Nanobody design against a pyridoxamine 5'-phosphate oxidase family protein

The target is a bacterial pyridoxamine 5'-phosphate oxidase family protein.

Target sequence: MEVTTFSDMQAEFLVRVNQAVYCNMATVDRHNRPRSRVMHPVWEGSTGWVISWPETPKFRHLAHNPQVSLAYLADPYKPVYVDATAEWLTDRAEQMRVWDYYKTVPPPMGFDPEPHYGSIDHHHFGLLRLIPWRIELYTLNGESVIWRQTSG

Starting nanobody, numbered sequentially along the chain: EVQLVESGGGLVQPGGSLRLSCAASGRGFSTYDMGWFRQAPGKGRELVASIEKDGDDTYYPDSVEGRFTISRDNAKRMVYLQMNSLRAEDTAVYYCAAKKEWGGLVIFYYWGQGTQVTVSS

Nothing here rests on measurement, as every structure and outcome is computed.

The first candidate changes Y to G at position 59 in CDR2, where the tyrosine rests against target E55 and F59. The replacement is predicted to help binding and enters the baseline. G59 only grazes target R60, but binder E46 now meets target H123, and binder S50 hydrogen bonds to the backbone of target E55. Removing the ring may let the neighboring surfaces settle together.

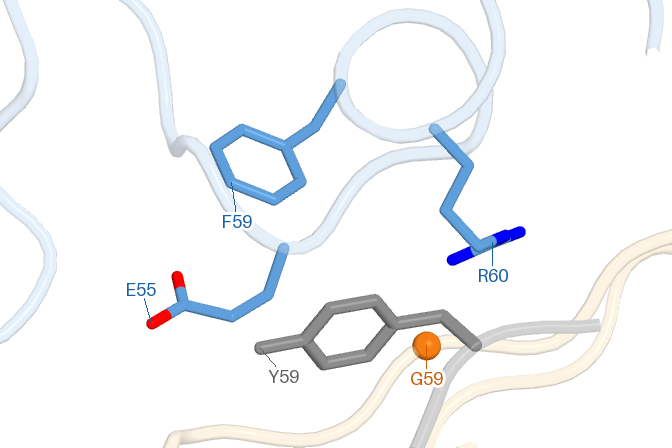
Y to G at position 59 near target E55, F59 and R60, with the old side chain gray, the new one orange and target residues blue. Dashes in these pictures mark polar contacts in a single prediction; the discussion ignores those that don't recur across predictions.

Next comes D to Y at position 56 in CDR2. The aspartate forms a salt bridge with target R33 and a backbone hydrogen bond to target R30. The binder bearing tyrosine is expected to engage the target about as tightly as the baseline, which stays. The backbone bond survives while the salt bridge goes, suggesting that this charge pair is dispensable.

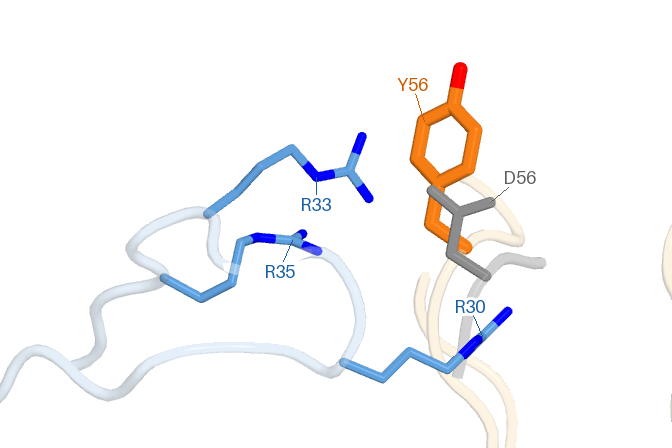
D to Y at position 56, with target R30, R33 and R35.

The third candidate combines S to G at position 50 in CDR2 with K to Y at position 99 in CDR3. The serine hydrogen bonds to the backbone of target E55, and the lysine has no lasting target partner. Predicted binding is enhanced in this mutant, and both replacements are kept. Each new residue lightly brushes target P57, and binder D56 gains a salt bridge with target R35. The fit around P57 may improve, though neither replacement can be credited alone.

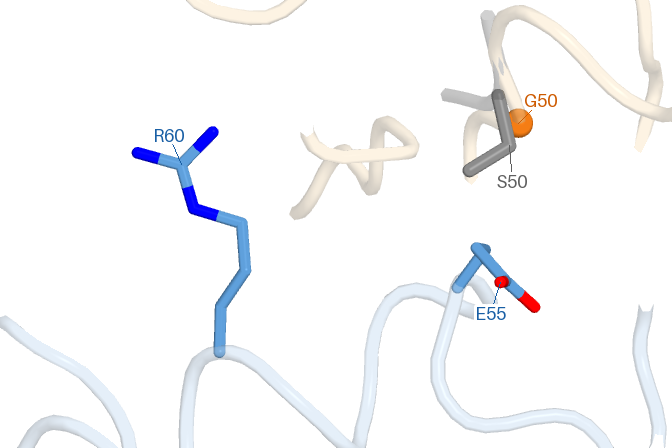
S to G at position 50, with target E55 and R60.

G to D at position 103 alters a CDR3 glycine whose backbone hydrogen bonds to target V38 and Y117. Once it is made, the modelled grip is about as tight as before, and the baseline stands. D103 keeps the V38 bond, loses the one to Y117, and lies against target H40, bonding to its backbone. The gains and losses may cancel.

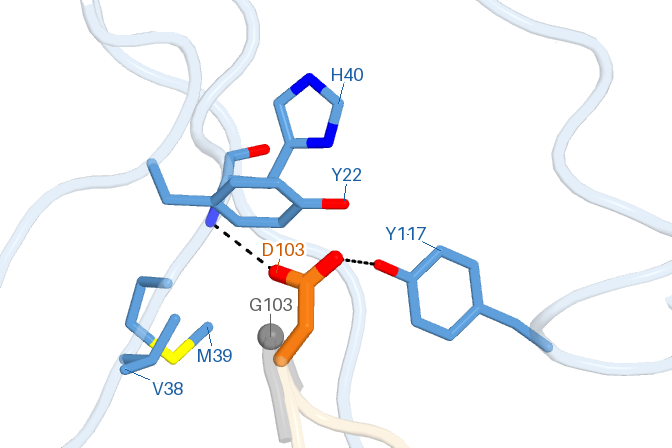
G to D at position 103, with target Y22, V38, M39, H40 and Y117.

The next candidate pairs T to W at position 58 in CDR2 with G to H at position 103. The threonine hydrogen bonds to target R60, and the glycine to target V38 and Y117. Under these replacements, predicted affinity goes down, so neither is kept. W58 leans on target R30, while H103 contacts target Y22, M39, H40 and Y117 without the V38 bond. Framework packing on target H123 and H124 is also lost, so the added bulk may shift the whole binder.

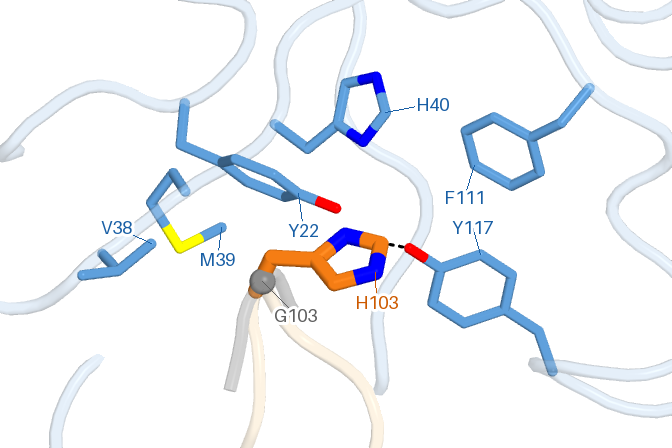
G to H at position 103, with target Y22, V38, M39, H40, F111 and Y117.

D to T at position 54 replaces a CDR2 residue that only skims target R35 in the baseline. It seems not to matter for predicted binding and is not adopted. T54 finds no stable partner, and binder D56 loses its salt bridges to target R33 and R35. This edge of the charged patch appears forgiving.

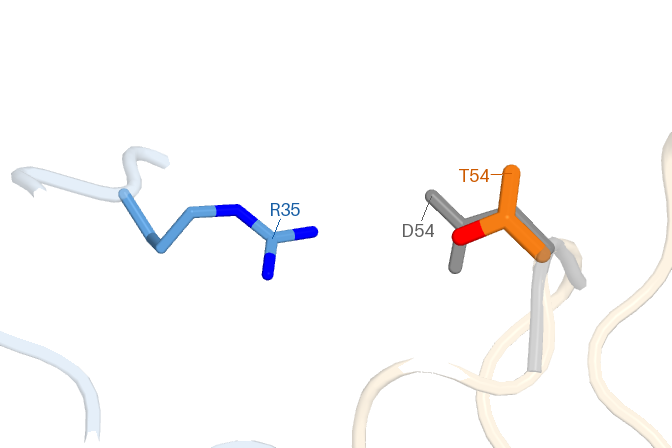
D to T at position 54, with target R35.

E to R at position 52 in CDR2 comes with G to L at position 104 in CDR3. The glutamate pairs with target R35 and touches target P57, while the glycine backbone bonds to target S52. The binder bearing both is predicted to engage far less tightly than the baseline and is dropped. No reliable bound arrangement emerges, so there are no new contacts to read. Repulsion from target R35 and crowding around the leucine are both plausible causes.

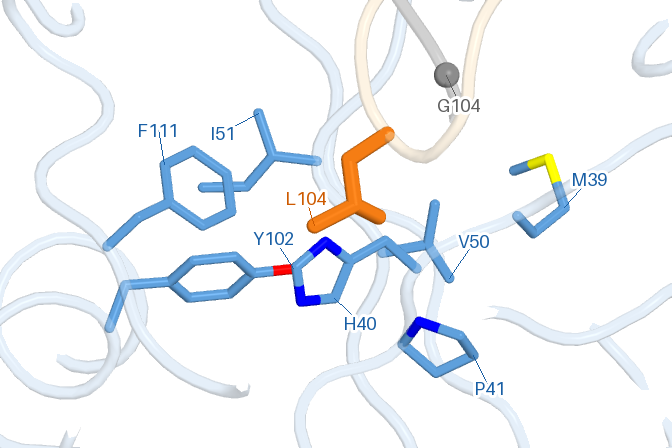
G to L at position 104, with target M39, H40, P41, V50, I51, Y102 and F111.

Another candidate makes I to S at position 51 in CDR2 and V to A at position 106 in CDR3. The isoleucine scarcely reaches target P57, and the valine sits against target W53. This mutant's computed binding is greatly diminished, and the baseline is retained. Both new residues keep the same partners, so their contacts do not explain the size of the drop. Smaller side chains might weaken support for CDR2 or cover the target tryptophan less fully.

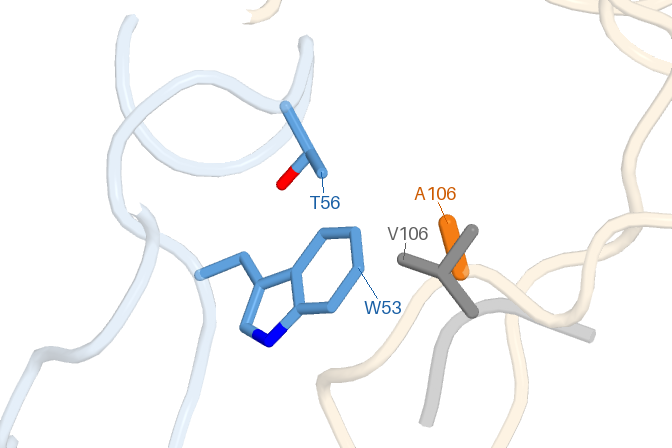
V to A at position 106, with target W53 and T56.

L to S at position 105 replaces a CDR3 leucine lying against target H116 and Y117. With this made, the binder is expected to hold about as tightly as the baseline, so leucine stays. Serine touches both residues and adds a hydrogen bond to the H116 backbone, which may compensate for its smaller nonpolar surface.

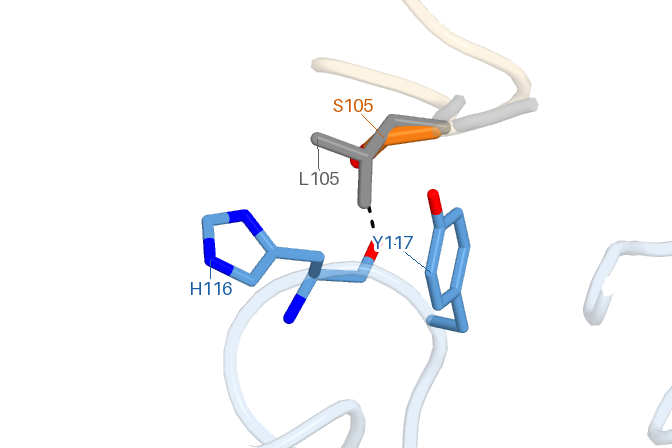
L to S at position 105, with target H116 and Y117.

E to F at position 52 exchanges the glutamate that bridges to target R35 and touches target P57. Under this replacement, predicted affinity holds steady, and the baseline is unchanged. The ring lies against target R35, P57, K58 and H61. Broader packing probably makes up for the salt bridge, so a negative charge does not seem essential here.

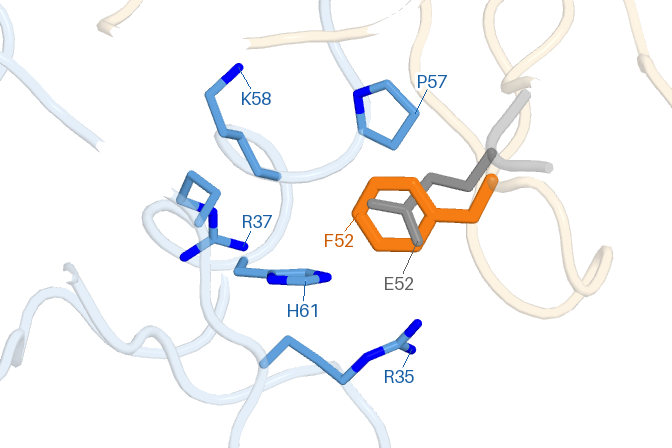
E to F at position 52, with target R35, R37, P57, K58 and H61.

Two CDR3 replacements follow, W to F at position 102 and G to Y at position 104. The tryptophan covers target Y22 and V38, and the glycine backbone bonds to target S52. Together they are predicted to hurt binding and are set aside. F102 keeps both partners. Y104 reaches target F111 and H116 but gives up the S52 bond, and binder L105 leaves target Y117. A ring at 104 may displace the loop, although its effect is not isolated.

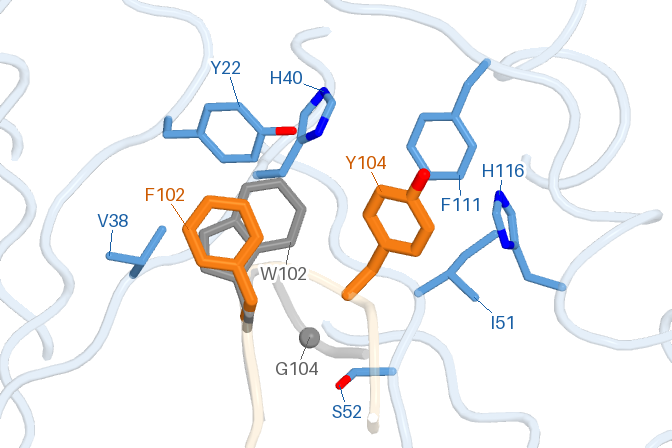
G to Y at position 104 and W to F at position 102, with target Y22, V38, S52, F111 and H116.

G to T at position 50 puts a branched side chain where glycine just brushes target P57. The binder bearing it engages less tightly than the baseline in the prediction, so glycine remains. Threonine bonds to the backbone of target E55, as serine did, while binder D57 loses its salt bridge to target R35. Free space here seems to be worth more than that hydrogen bond.

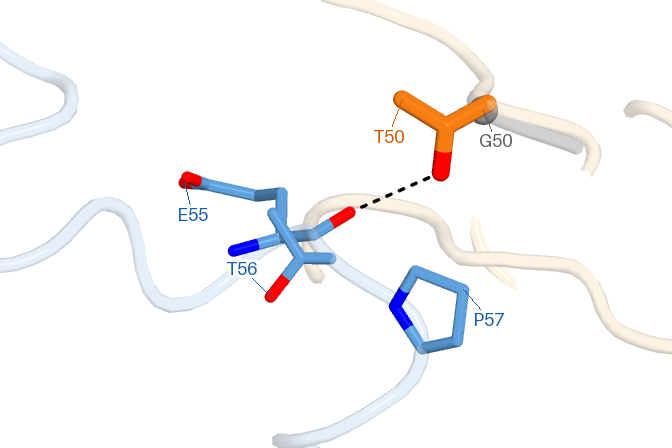
G to T at position 50, with target E55, T56 and P57.

F to L at position 108 changes a CDR3 residue resting on target W53. Modelled binding is preserved in this mutant, which is not carried forward. L108 has no persistent target contact, but binder L47 now meets W53, and binder Y60 and D62 engage target R60. These framework contacts may offset the loss.

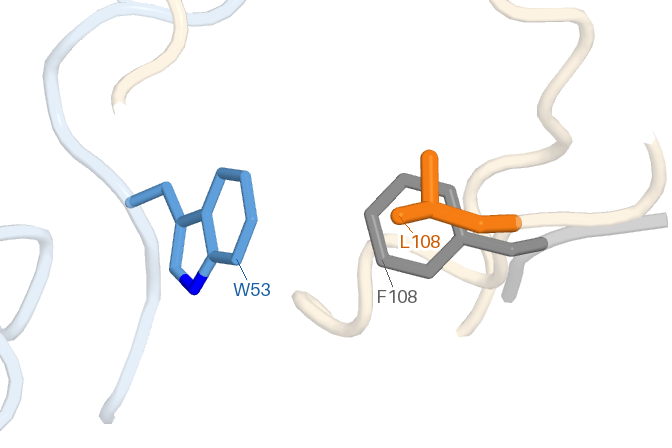
F to L at position 108, with target W53.

Y to F at position 99 is combined with F to R at position 108. The tyrosine grazes target P57, and the outgoing phenylalanine rests on target W53. Once both are made, the predicted grip is far looser than the baseline's, and both are discarded. F99 contacts W53, R108 finds no steady partner, and framework contacts with target H123 and H124 are lost. Since leucine is tolerated at 108, a charge near the tryptophan or the missing hydroxyl at 99 is a likelier cause than the lost ring.

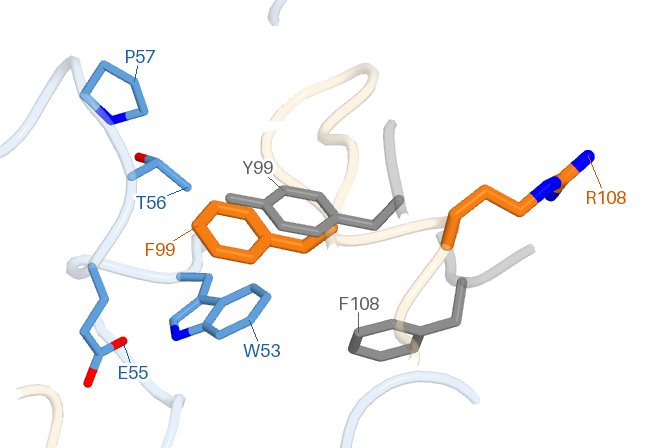
Y to F at position 99 and F to R at position 108, with target W53, E55, T56 and P57.

The next pair is G to D at position 59 and W to F at position 102. The glycine lightly touches target E55, T56, P57 and R60, and the tryptophan covers target Y22 and V38. Under this pair, computed affinity falls sharply, and the baseline stands. D59 forms a salt bridge with R60 and F102 keeps its partners, but binder E46 and L47 lose target H123 and H124. A side chain at 59 may prevent close seating, though F102 could also contribute.

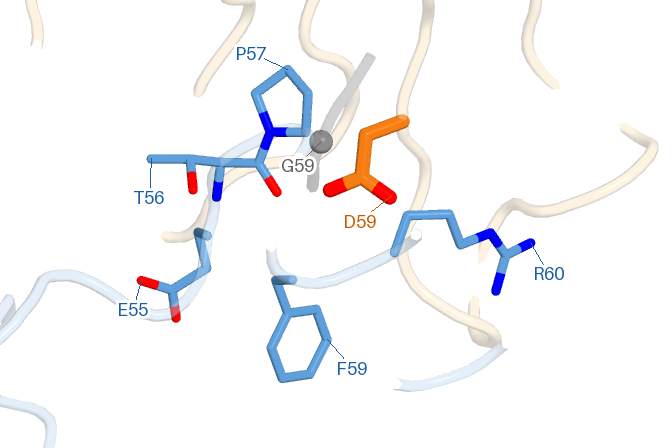
G to D at position 59, with target E55, T56, P57, F59 and R60.

W to M at position 102 accompanies V to L at position 106. The tryptophan contacts target Y22 and V38, and the valine target W53. The pair appears to make little difference to predicted binding and is not adopted. M102 retains only Y22, while L106 spans target W53 and T56. Both sites may accept other sizeable nonpolar residues, or a gain at one may mask a loss at the other.

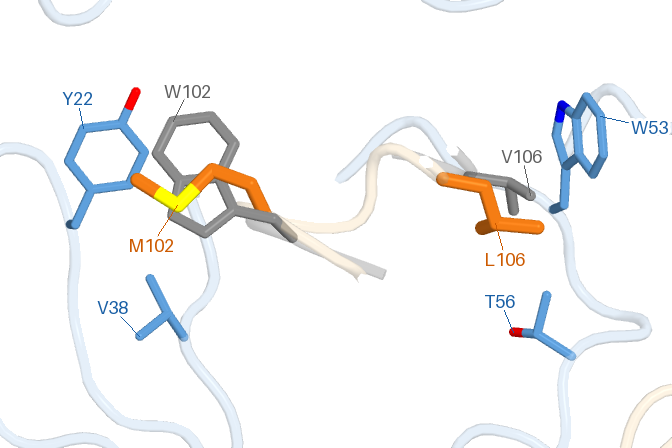
V to L at position 106 and W to M at position 102, with target Y22, V38, W53 and T56.

G to S at position 103 and G to S at position 104 are tried together. The first glycine bonds through its backbone to target V38 and Y117, the second to target S52. The binder bearing both is expected to engage about as tightly as the baseline, which is kept. S103 bonds instead to target H40 and K58, while S104 keeps the S52 bond and adds one to the backbone of target I51. Small side chains apparently fit this stretch.

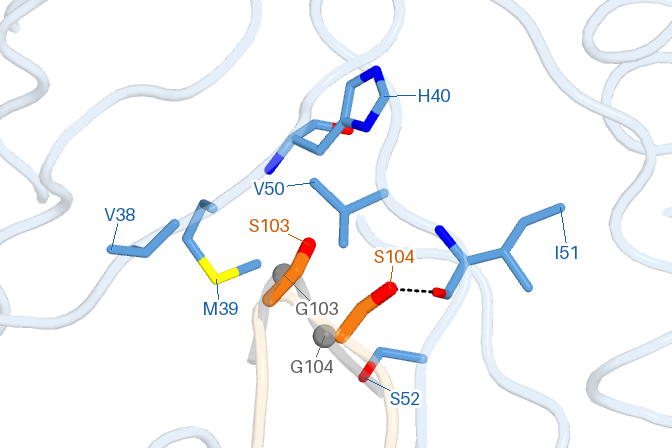
G to S at positions 103 and 104, with target V38, M39, H40, V50, I51 and S52.

D to E at position 56 is paired with G to A at position 103. The aspartate bridges to target R33 and R35 and bonds through its backbone to target R30, and the glycine bonds to target V38 and Y117. This mutant's predicted binding is enhanced, and it becomes the baseline. E56 keeps R30 and R33 but loses R35 and approaches the like charge of target D29. A103 keeps Y117 and trades the V38 bond for packing against target Y22. That nonpolar contact is a plausible gain, but neither replacement is tested alone.

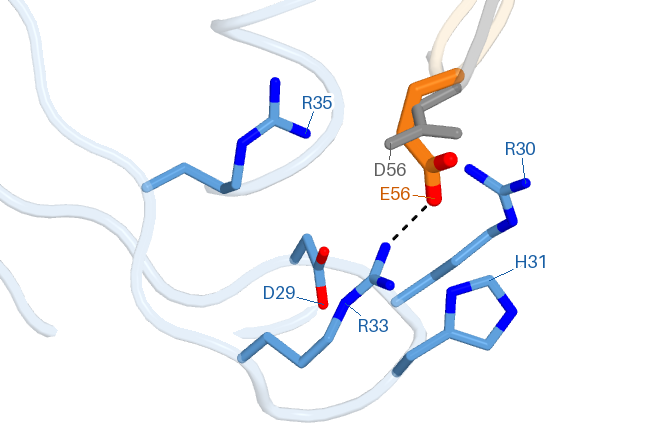
D to E at position 56, with target D29, R30, H31, R33 and R35.

This candidate is the best overall and is predicted to bind far better than the start, with a confidently modelled interface. It carries S to G at position 50, D to E at position 56, Y to G at position 59, K to Y at position 99 and G to A at position 103.

Final sequence: EVQLVESGGGLVQPGGSLRLSCAASGRGFSTYDMGWFRQAPGKGRELVAGIEKDGEDTGYPDSVEGRFTISRDNAKRMVYLQMNSLRAEDTAVYYCAAYKEWAGLVIFYYWGQGTQVTVSS

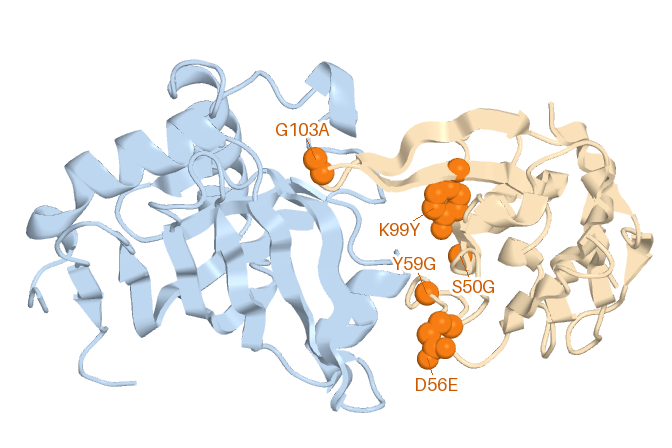
The whole final complex, with the target pale blue, the binder pale orange and side chains that differ from the start as orange spheres.

The predictions favor a binder that leaves room for the target stretch from E55 to R60. Glycine suits binder positions 50 and 59, and larger residues there accompany weaker predicted binding even when they add a hydrogen bond or salt bridge. Framework contacts from binder E46 and L47 to target H123 and H124 look worth preserving, as several poorer candidates lose them. Acidic residues at binder 52, 56 and 57 complement target R30, R33 and R35, although an aromatic residue is tolerated at 52 or 56.

In CDR3, the predictions favor small residues at 103 and 104, with alanine and glycine in the best design, and tyrosine at 99. Around them, binder W102 meets target V38, L105 meets target H116 and Y117, and V106 and F108 cover target W53. Position 105 also accepts serine, while substantial nonpolar side chains are the safer choice at 102, 106 and 108. The features to avoid, each seen only in paired replacements, are bulk at 58, 103 or 104, arginine at 52 or 108, phenylalanine at 102, and shrinking 51 and 106 together.